# Designing a minibinder for a pectinesterase inhibitor domain

The chemical problem was a long, largely helical surface on which leucines, valines and aromatic rings lay among arginines and other polar groups. A partner had to cover the greasy parts while accommodating their polar neighbours. That surface belonged to a pectinesterase inhibitor domain-containing protein from asterids. All structures and binding outcomes here were computed, not measured.

The target: MRGRNRIALSDCIDCFQDAIDNLHDSLNVLRSLTGKTFGSKIGDITTWVSGALTDQDTCLDGFDSVQNIRQVTLVQNLVTYVTYVTSNALALVSKLATTGPESLINLRW

The starting binder: DEEEEEEEDDDEDDLFEKLKKTIKRAKKTLAELILLAILKLASKVFGKEMKKYAKKKLKKVKKDDDEDETEKLLKLAKKLLKKMKKV

The two are predicted to dock like this:
Amino acid sequence: MRGRNRIALSDCIDCFQDAIDNLHDSLNVLRSLTGKTFGSKIGDITTWVSGALTDQDTCLDGFDSVQNIRQVTLVQNLVTYVTYVTSNALALVSKLATTGPESLINLRW
Amino acid sequence: DEEEEEEEDDDEDDLFEKLKKTIKRAKKTLAELILLAILKLASKVFGKEMKKYAKKKLKKVKKDDDEDETEKLLKLAKKLLKKMKKV
Repeated sequence: MRGRNRIALSDCIDCFQDAIDNLHDSLNVLRSLTGKTFGSKIGDITTWVSGALTDQDTCLDGFDSVQNIRQVTLVQNLVTYVTYVTSNALALVSKLATTGPESLINLRW
Repeated sequence: DEEEEEEEDDDEDDLFEKLKKTIKRAKKTLAELILLAILKLASKVFGKEMKKYAKKKLKKVKKDDDEDETEKLLKLAKKLLKKMKKV
């Protein structure tokens, strides 16, 4: 009963931890991305960033039924901002994927 | 019956702080990811010196919990992304 905010907060923490794991996987693979590994790995990066965005949206959905208090509003604003940044990251990774390894091959060789 | 103060629930305050800290970690990881993706995609444009500088900056942001450095990195990433759209 008194735990409605706590449930939403706990669920959102779990969502964001999963989002961070997805983003870390993306980052780790992107660090080692070459023209050779591009084709096999760029899809994984795209999928993980999209998964992180889904996790963040799930967090926001959890707050729809929570009473609108100052700390909840602050968190919703922070999550909304991070969701916006994540969608920009997805757009960038998608552009990298559609540009293809030919850009990397030309630059590297 | 509309709003209730949460000053009496220490566990809830701990969850708010933990969530804010986790969101801060996500912001840092996103900044690193965006900048690295830009550097990988546009390494010809930025050259070797810019890549070294960006790597140093990313390492500094990871070390520091300074939100000012994270925001600077996010601004740089947005600026570079805008440059990429021009091409």

This 87-residue minibinder laid its first helix along the site, with support from its third. It served as the initial reference, the best design so far, from which each candidate was made and against which it was judged. All replacements were in the binder.

1. Predicted change in binding for E2P: essentially none. Neither glutamate nor proline at this loop position made steady contact with the target, so the chemistry there probably mattered little. The reference stayed.

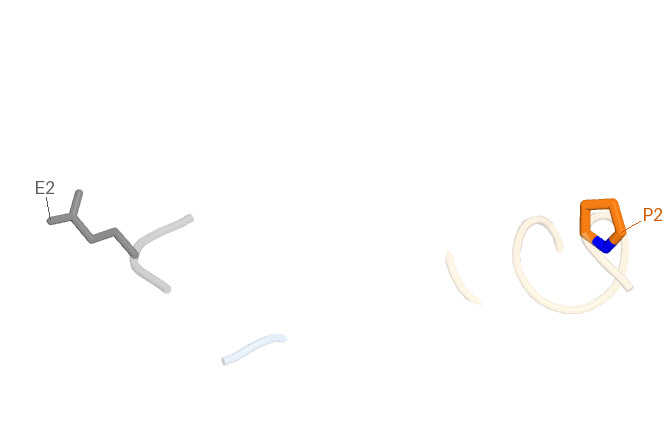
E2P, with the old binder overlaid on the new pose and no target residue near enough to draw; close-ups show old side chains gray, new ones orange and target residues blue. Here and below, any dashes link polar atoms that lie close in one sampled model; the text goes by what most predictions agree on, which may be fewer bonds.

2. In the D11N+L15I+K62A candidate, the modelled hold on the target was about unchanged. In the first helix, neutral N11 gave up the salt bridge to target R6, and I15 lost contact with target I13. In the second, A62 removed a positive charge near target R31. Losses and relief may have cancelled, and none of these replacements was kept.

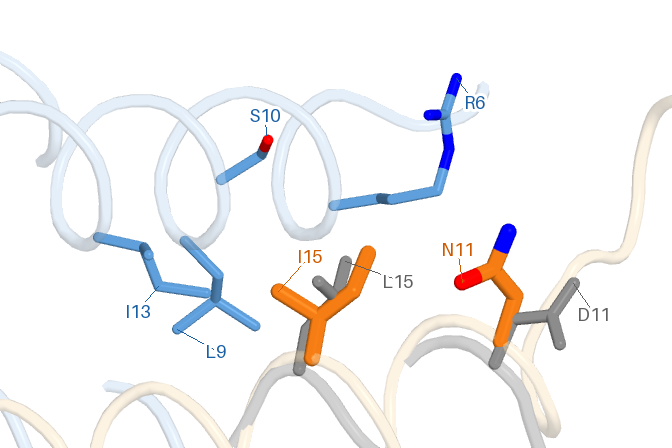
L15I and D11N beside target R6, L9, S10 and I13.

3. L15Q seemed to do little to predicted binding. Leucine had packed against target R6, L9 and I13, and glutamine retained L9 and I13, presumably through its methylene groups. The position tolerated a polar tip, but the reference stood.

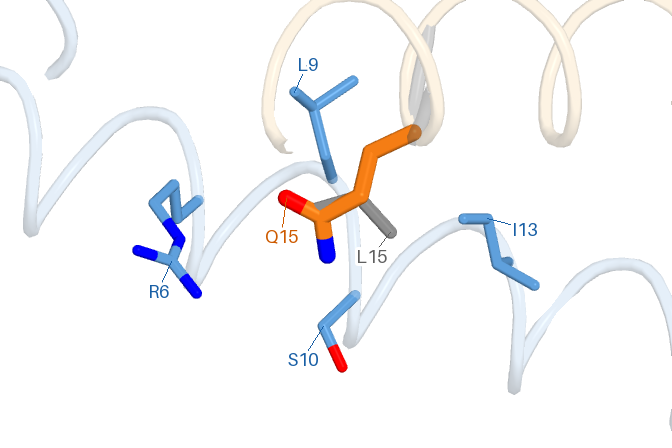
L15Q near target R6, L9, S10 and I13.

4. For A37F+I38V+M84Q, the computed binding barely shifted. Where alanine had only grazed the target, F37 reached its L30, V93 and L96. However, the shorter V38 lost target L92, and Q84 in the third helix lost a faint contact with target K95. Packing seemed to have been traded from one place to another, and the candidate was set aside.

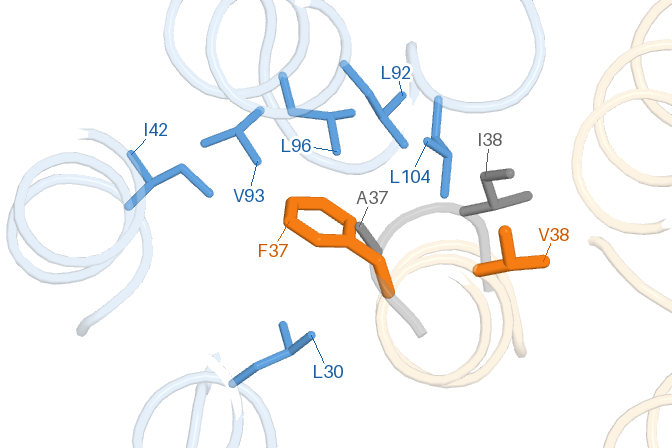
A37F and I38V with target L30, L92, V93 and L96.

5. With S43I, the predicted grip was much the same. Serine had brushed target L107, while isoleucine found no steady partner. The added hydrophobic bulk apparently had nothing to cover, and serine remained.

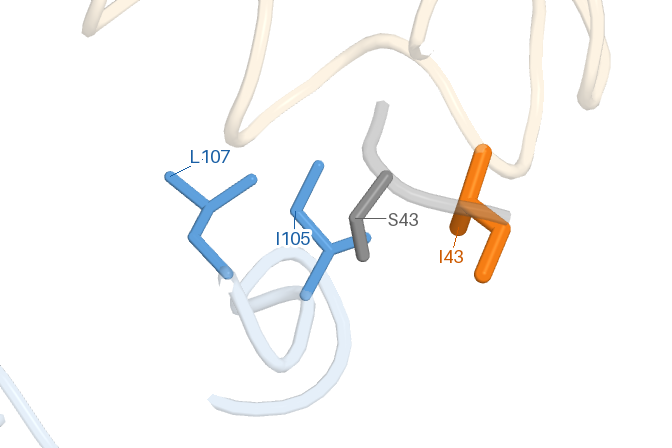
S43I near target I105 and L107.

6. R25A+A37E+S43I appeared to hurt predicted binding badly and was dropped. No reliable pose emerged, so only the old contacts offered clues. R25 had rested on target I20, and A37 had faced target L30 and L92. Since S43I alone was harmless, suspicion fell on the other replacements. Burying a carboxylate among leucines would be costly, although the loss of arginine's packing could also have contributed.

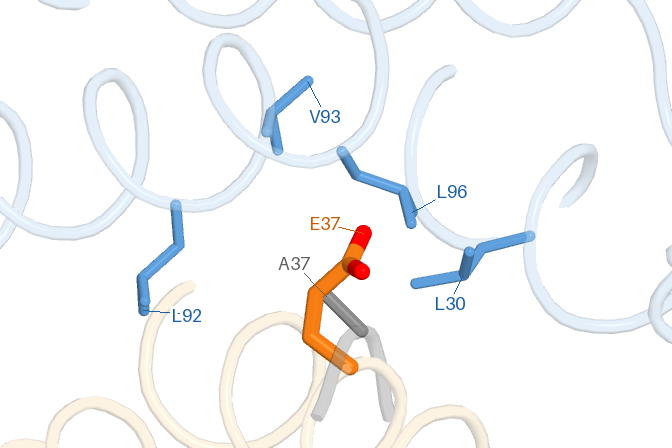
A37E with target L30, L92, V93 and L96.

7. The predicted effect of D9N was negligible. Neither the acid nor the amide, early in the first helix, engaged the target steadily in this comparison. The reference kept its aspartate.

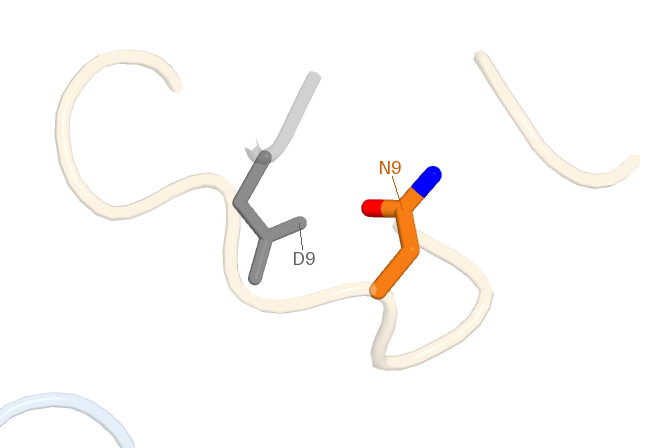
D9N, with the old binder overlaid on the new pose and no target residue within drawing range.

8. In the L33I candidate, the computed hold was about as strong as before. Leucine had touched target S26 and L27, whereas isoleucine touched L23 and L27. Either hydrophobic shape apparently suited this leucine-rich stretch, so the reference stayed.

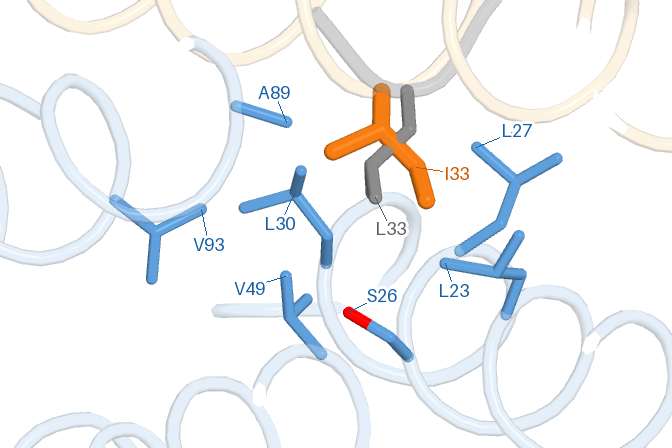
L33I among target L23, S26, L27 and L30.

9. F16I+L36D+M84R seemed to make little difference to modelled binding. I16 kept target L9 and Q71 but lost V72 and V75. D36 kept target L30 but lost L27 and R31, and R84 packed against target K95 despite their like charges. New contacts from the binder's third helix to target Y84, V85 and N88 may have compensated. Nothing was carried forward.

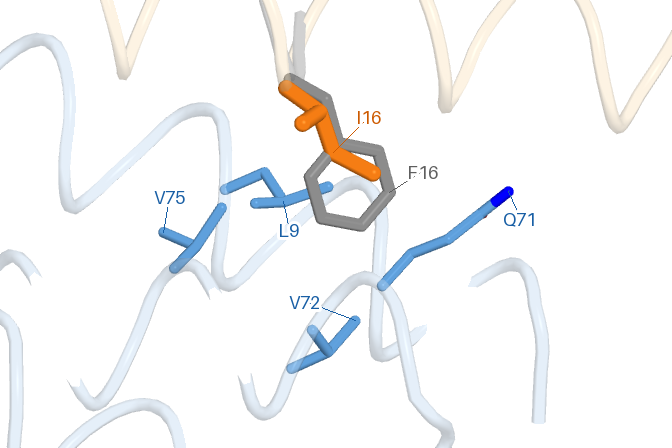
F16I beside target L9, Q71, V72 and V75.

10. For E2K+F16N+L36K, predicted binding fell sharply, and the candidate was discarded. It could not be placed on the target with confidence. Binder F16 had covered target L9, V72 and V75, which a small polar asparagine would do poorly, and lysine at 36 would bring positive charge near target R31. Isoleucine and aspartate, tolerated earlier, posed neither problem. Position 2 had made no steady contact, but no replacement here was tested alone.

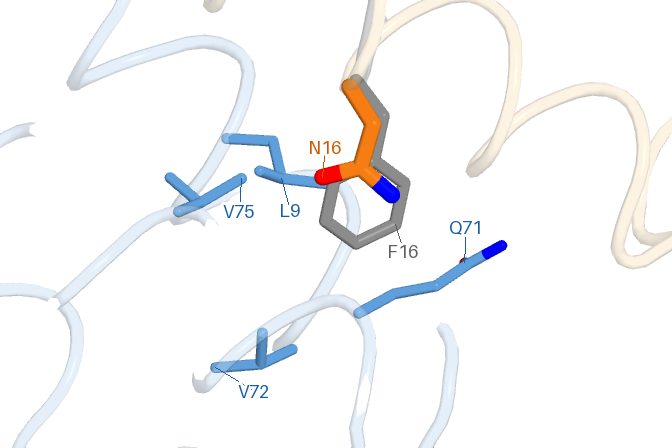
F16N with target L9, Q71, V72 and V75.

11. In the L15Q+K20M+T29I candidate, the predicted hold was stronger, and it became the reference. Q15 again lay against target L9 and I13. M20 packed onto target L78, which lysine had hardly reached. I29 gave up threonine's hydrogen bond to target H24 but kept touching L23 and H24 and added I20. Binder D13 also gained a hydrogen bond to target Q71. As L15Q alone had been neutral, better hydrophobic coverage from M20, I29 or both was the likeliest explanation.

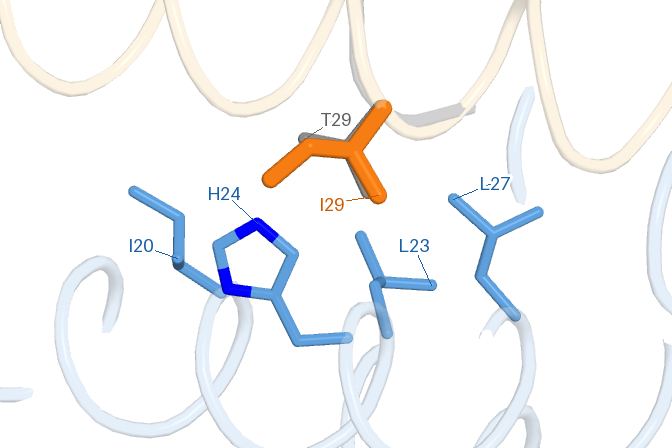
T29I against target I20, L23, H24 and L27.

12. E8Q+D13T+I23L seemed to harm predicted binding and was not retained. Q8 lost glutamate's packing on target R2 and its hydrogen bond to the backbone of target G3. T13 lost the hydrogen bond to target Q71. L23 still met target F16 but exchanged L78 for V79. Either the missing polar links or the altered packing could have been responsible.

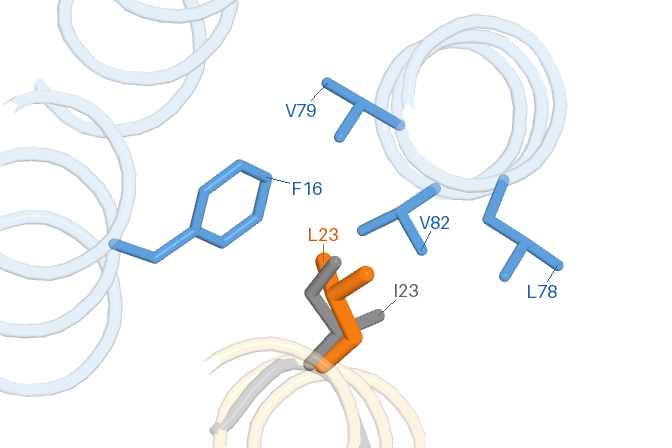
I23L with target F16, L78, V79 and V82.

13. Predicted change in binding for K78E: an increase, making this the new reference. In the third helix, lysine had simply packed against target Y84. Glutamate kept that packing and added a hydrogen bond. A carboxylate is a good acceptor for a tyrosine hydroxyl, which plausibly explained the gain.

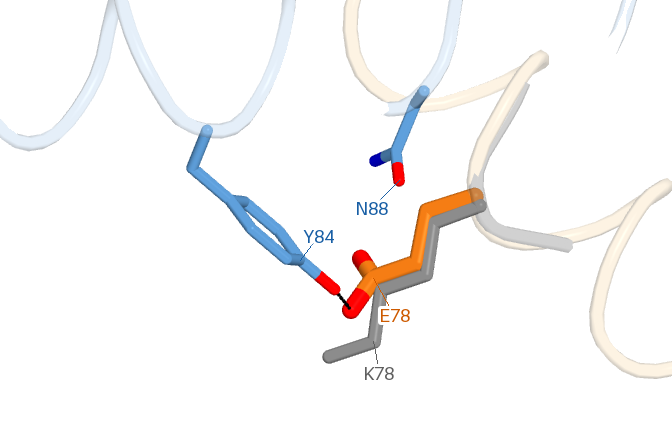
K78E beside target Y84 and N88.

14. With T22K, the modelled hold was weaker, so threonine stayed. It had packed against target F16 and Q17 from the first helix. Lysine hydrogen-bonded to Q17 and reached target I20 but left the phenylalanine, and the salt bridge that binder D9 had by now formed with target R2 disappeared. A compact side chain seemed to fit here better than a long, charged one.

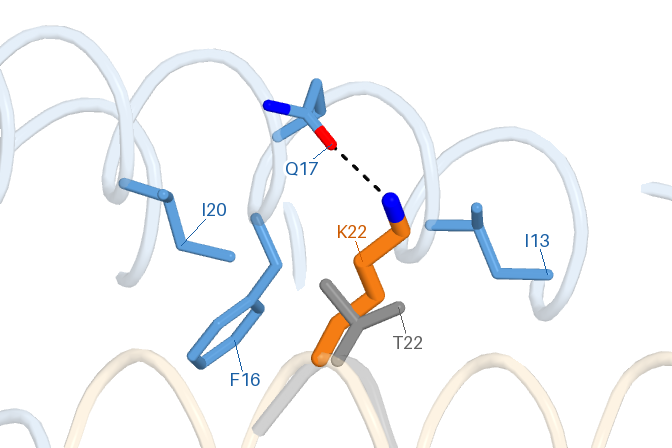
T22K near target I13, F16, Q17 and I20.

15. K40M appeared to hurt computed binding and was not adopted. Late in the first helix, lysine had hydrogen-bonded to the backbone of target L30 and L33 while packing against L30, L96 and L104. Methionine packed more widely, reaching target S103 and L107, but its side chain could not donate those bonds. Binder D9 also lost its salt bridge. The extra hydrophobic contact apparently did not repay the lost polar anchoring.

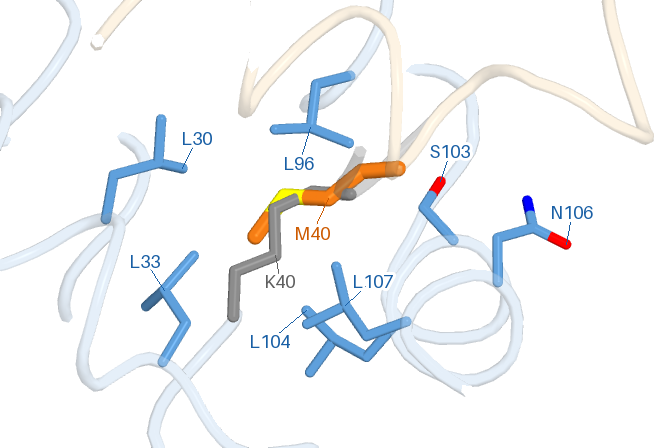
K40M among target L30, L33, L96, S103, L104 and L107.

16. For E7N, predicted binding was essentially level. Neither side chain, near the start of the first helix, touched the target steadily, and the reference was left as it was.

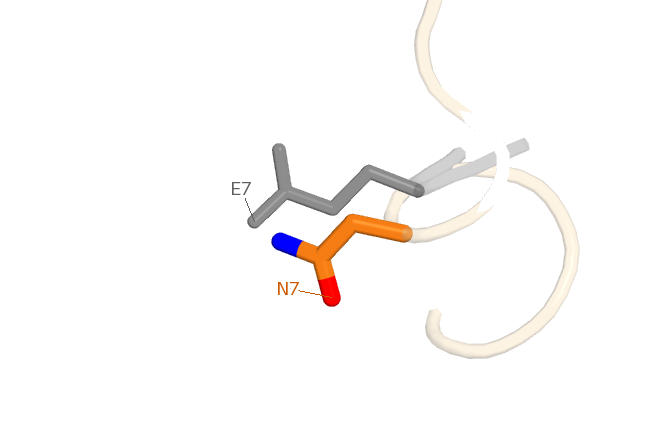
E7N, with no target residue close enough to be shown.

The best design overall carried L15Q+K20M+T29I+K78E. Its predicted binding was far better than that of the starting binder, and its interface was modelled with confidence.

The final binder: DEEEEEEEDDDEDDQFEKLMKTIKRAKKILAELILLAILKLASKVFGKEMKKYAKKKLKKVKKDDDEDETEKLLKLAEKLLKKMKKV

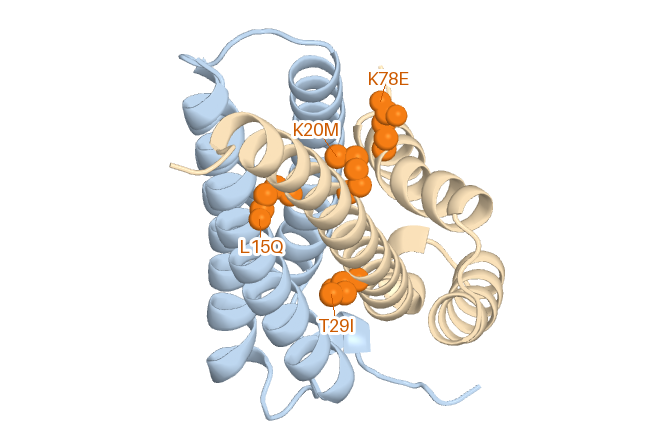
The whole final complex, with the target pale blue, the binder pale orange and side chains that differ from the start as orange spheres.

What did this target want? The predictions favored a continuous hydrophobic stripe along the binder's first helix. Binder F16, L19, M20 and I23 covered the region around target L9, I13, V75 and L78, while binder I29, L30 and L33 continued over target I20, L23 and L27. There was some latitude, with glutamine accepted at binder position 15 and isoleucine at 33.

The predictions also favored well-placed polar partners: glutamate at binder position 78 for target Y84, lysine at 40 for the backbone of target L30 and L33, and compact threonine at 22. Acids at binder positions 9, 11, 13 and 32 met target R2, R6, Q71 and R31, respectively, though their individual worth was less certain.

They argued against lysine at binder position 22 and methionine at 40. More tentatively, because the evidence came from combined replacements, they warned against an acid at 37, alanine at 25, asparagine at 16, lysine at 36, and changing 8, 13 and 23 together.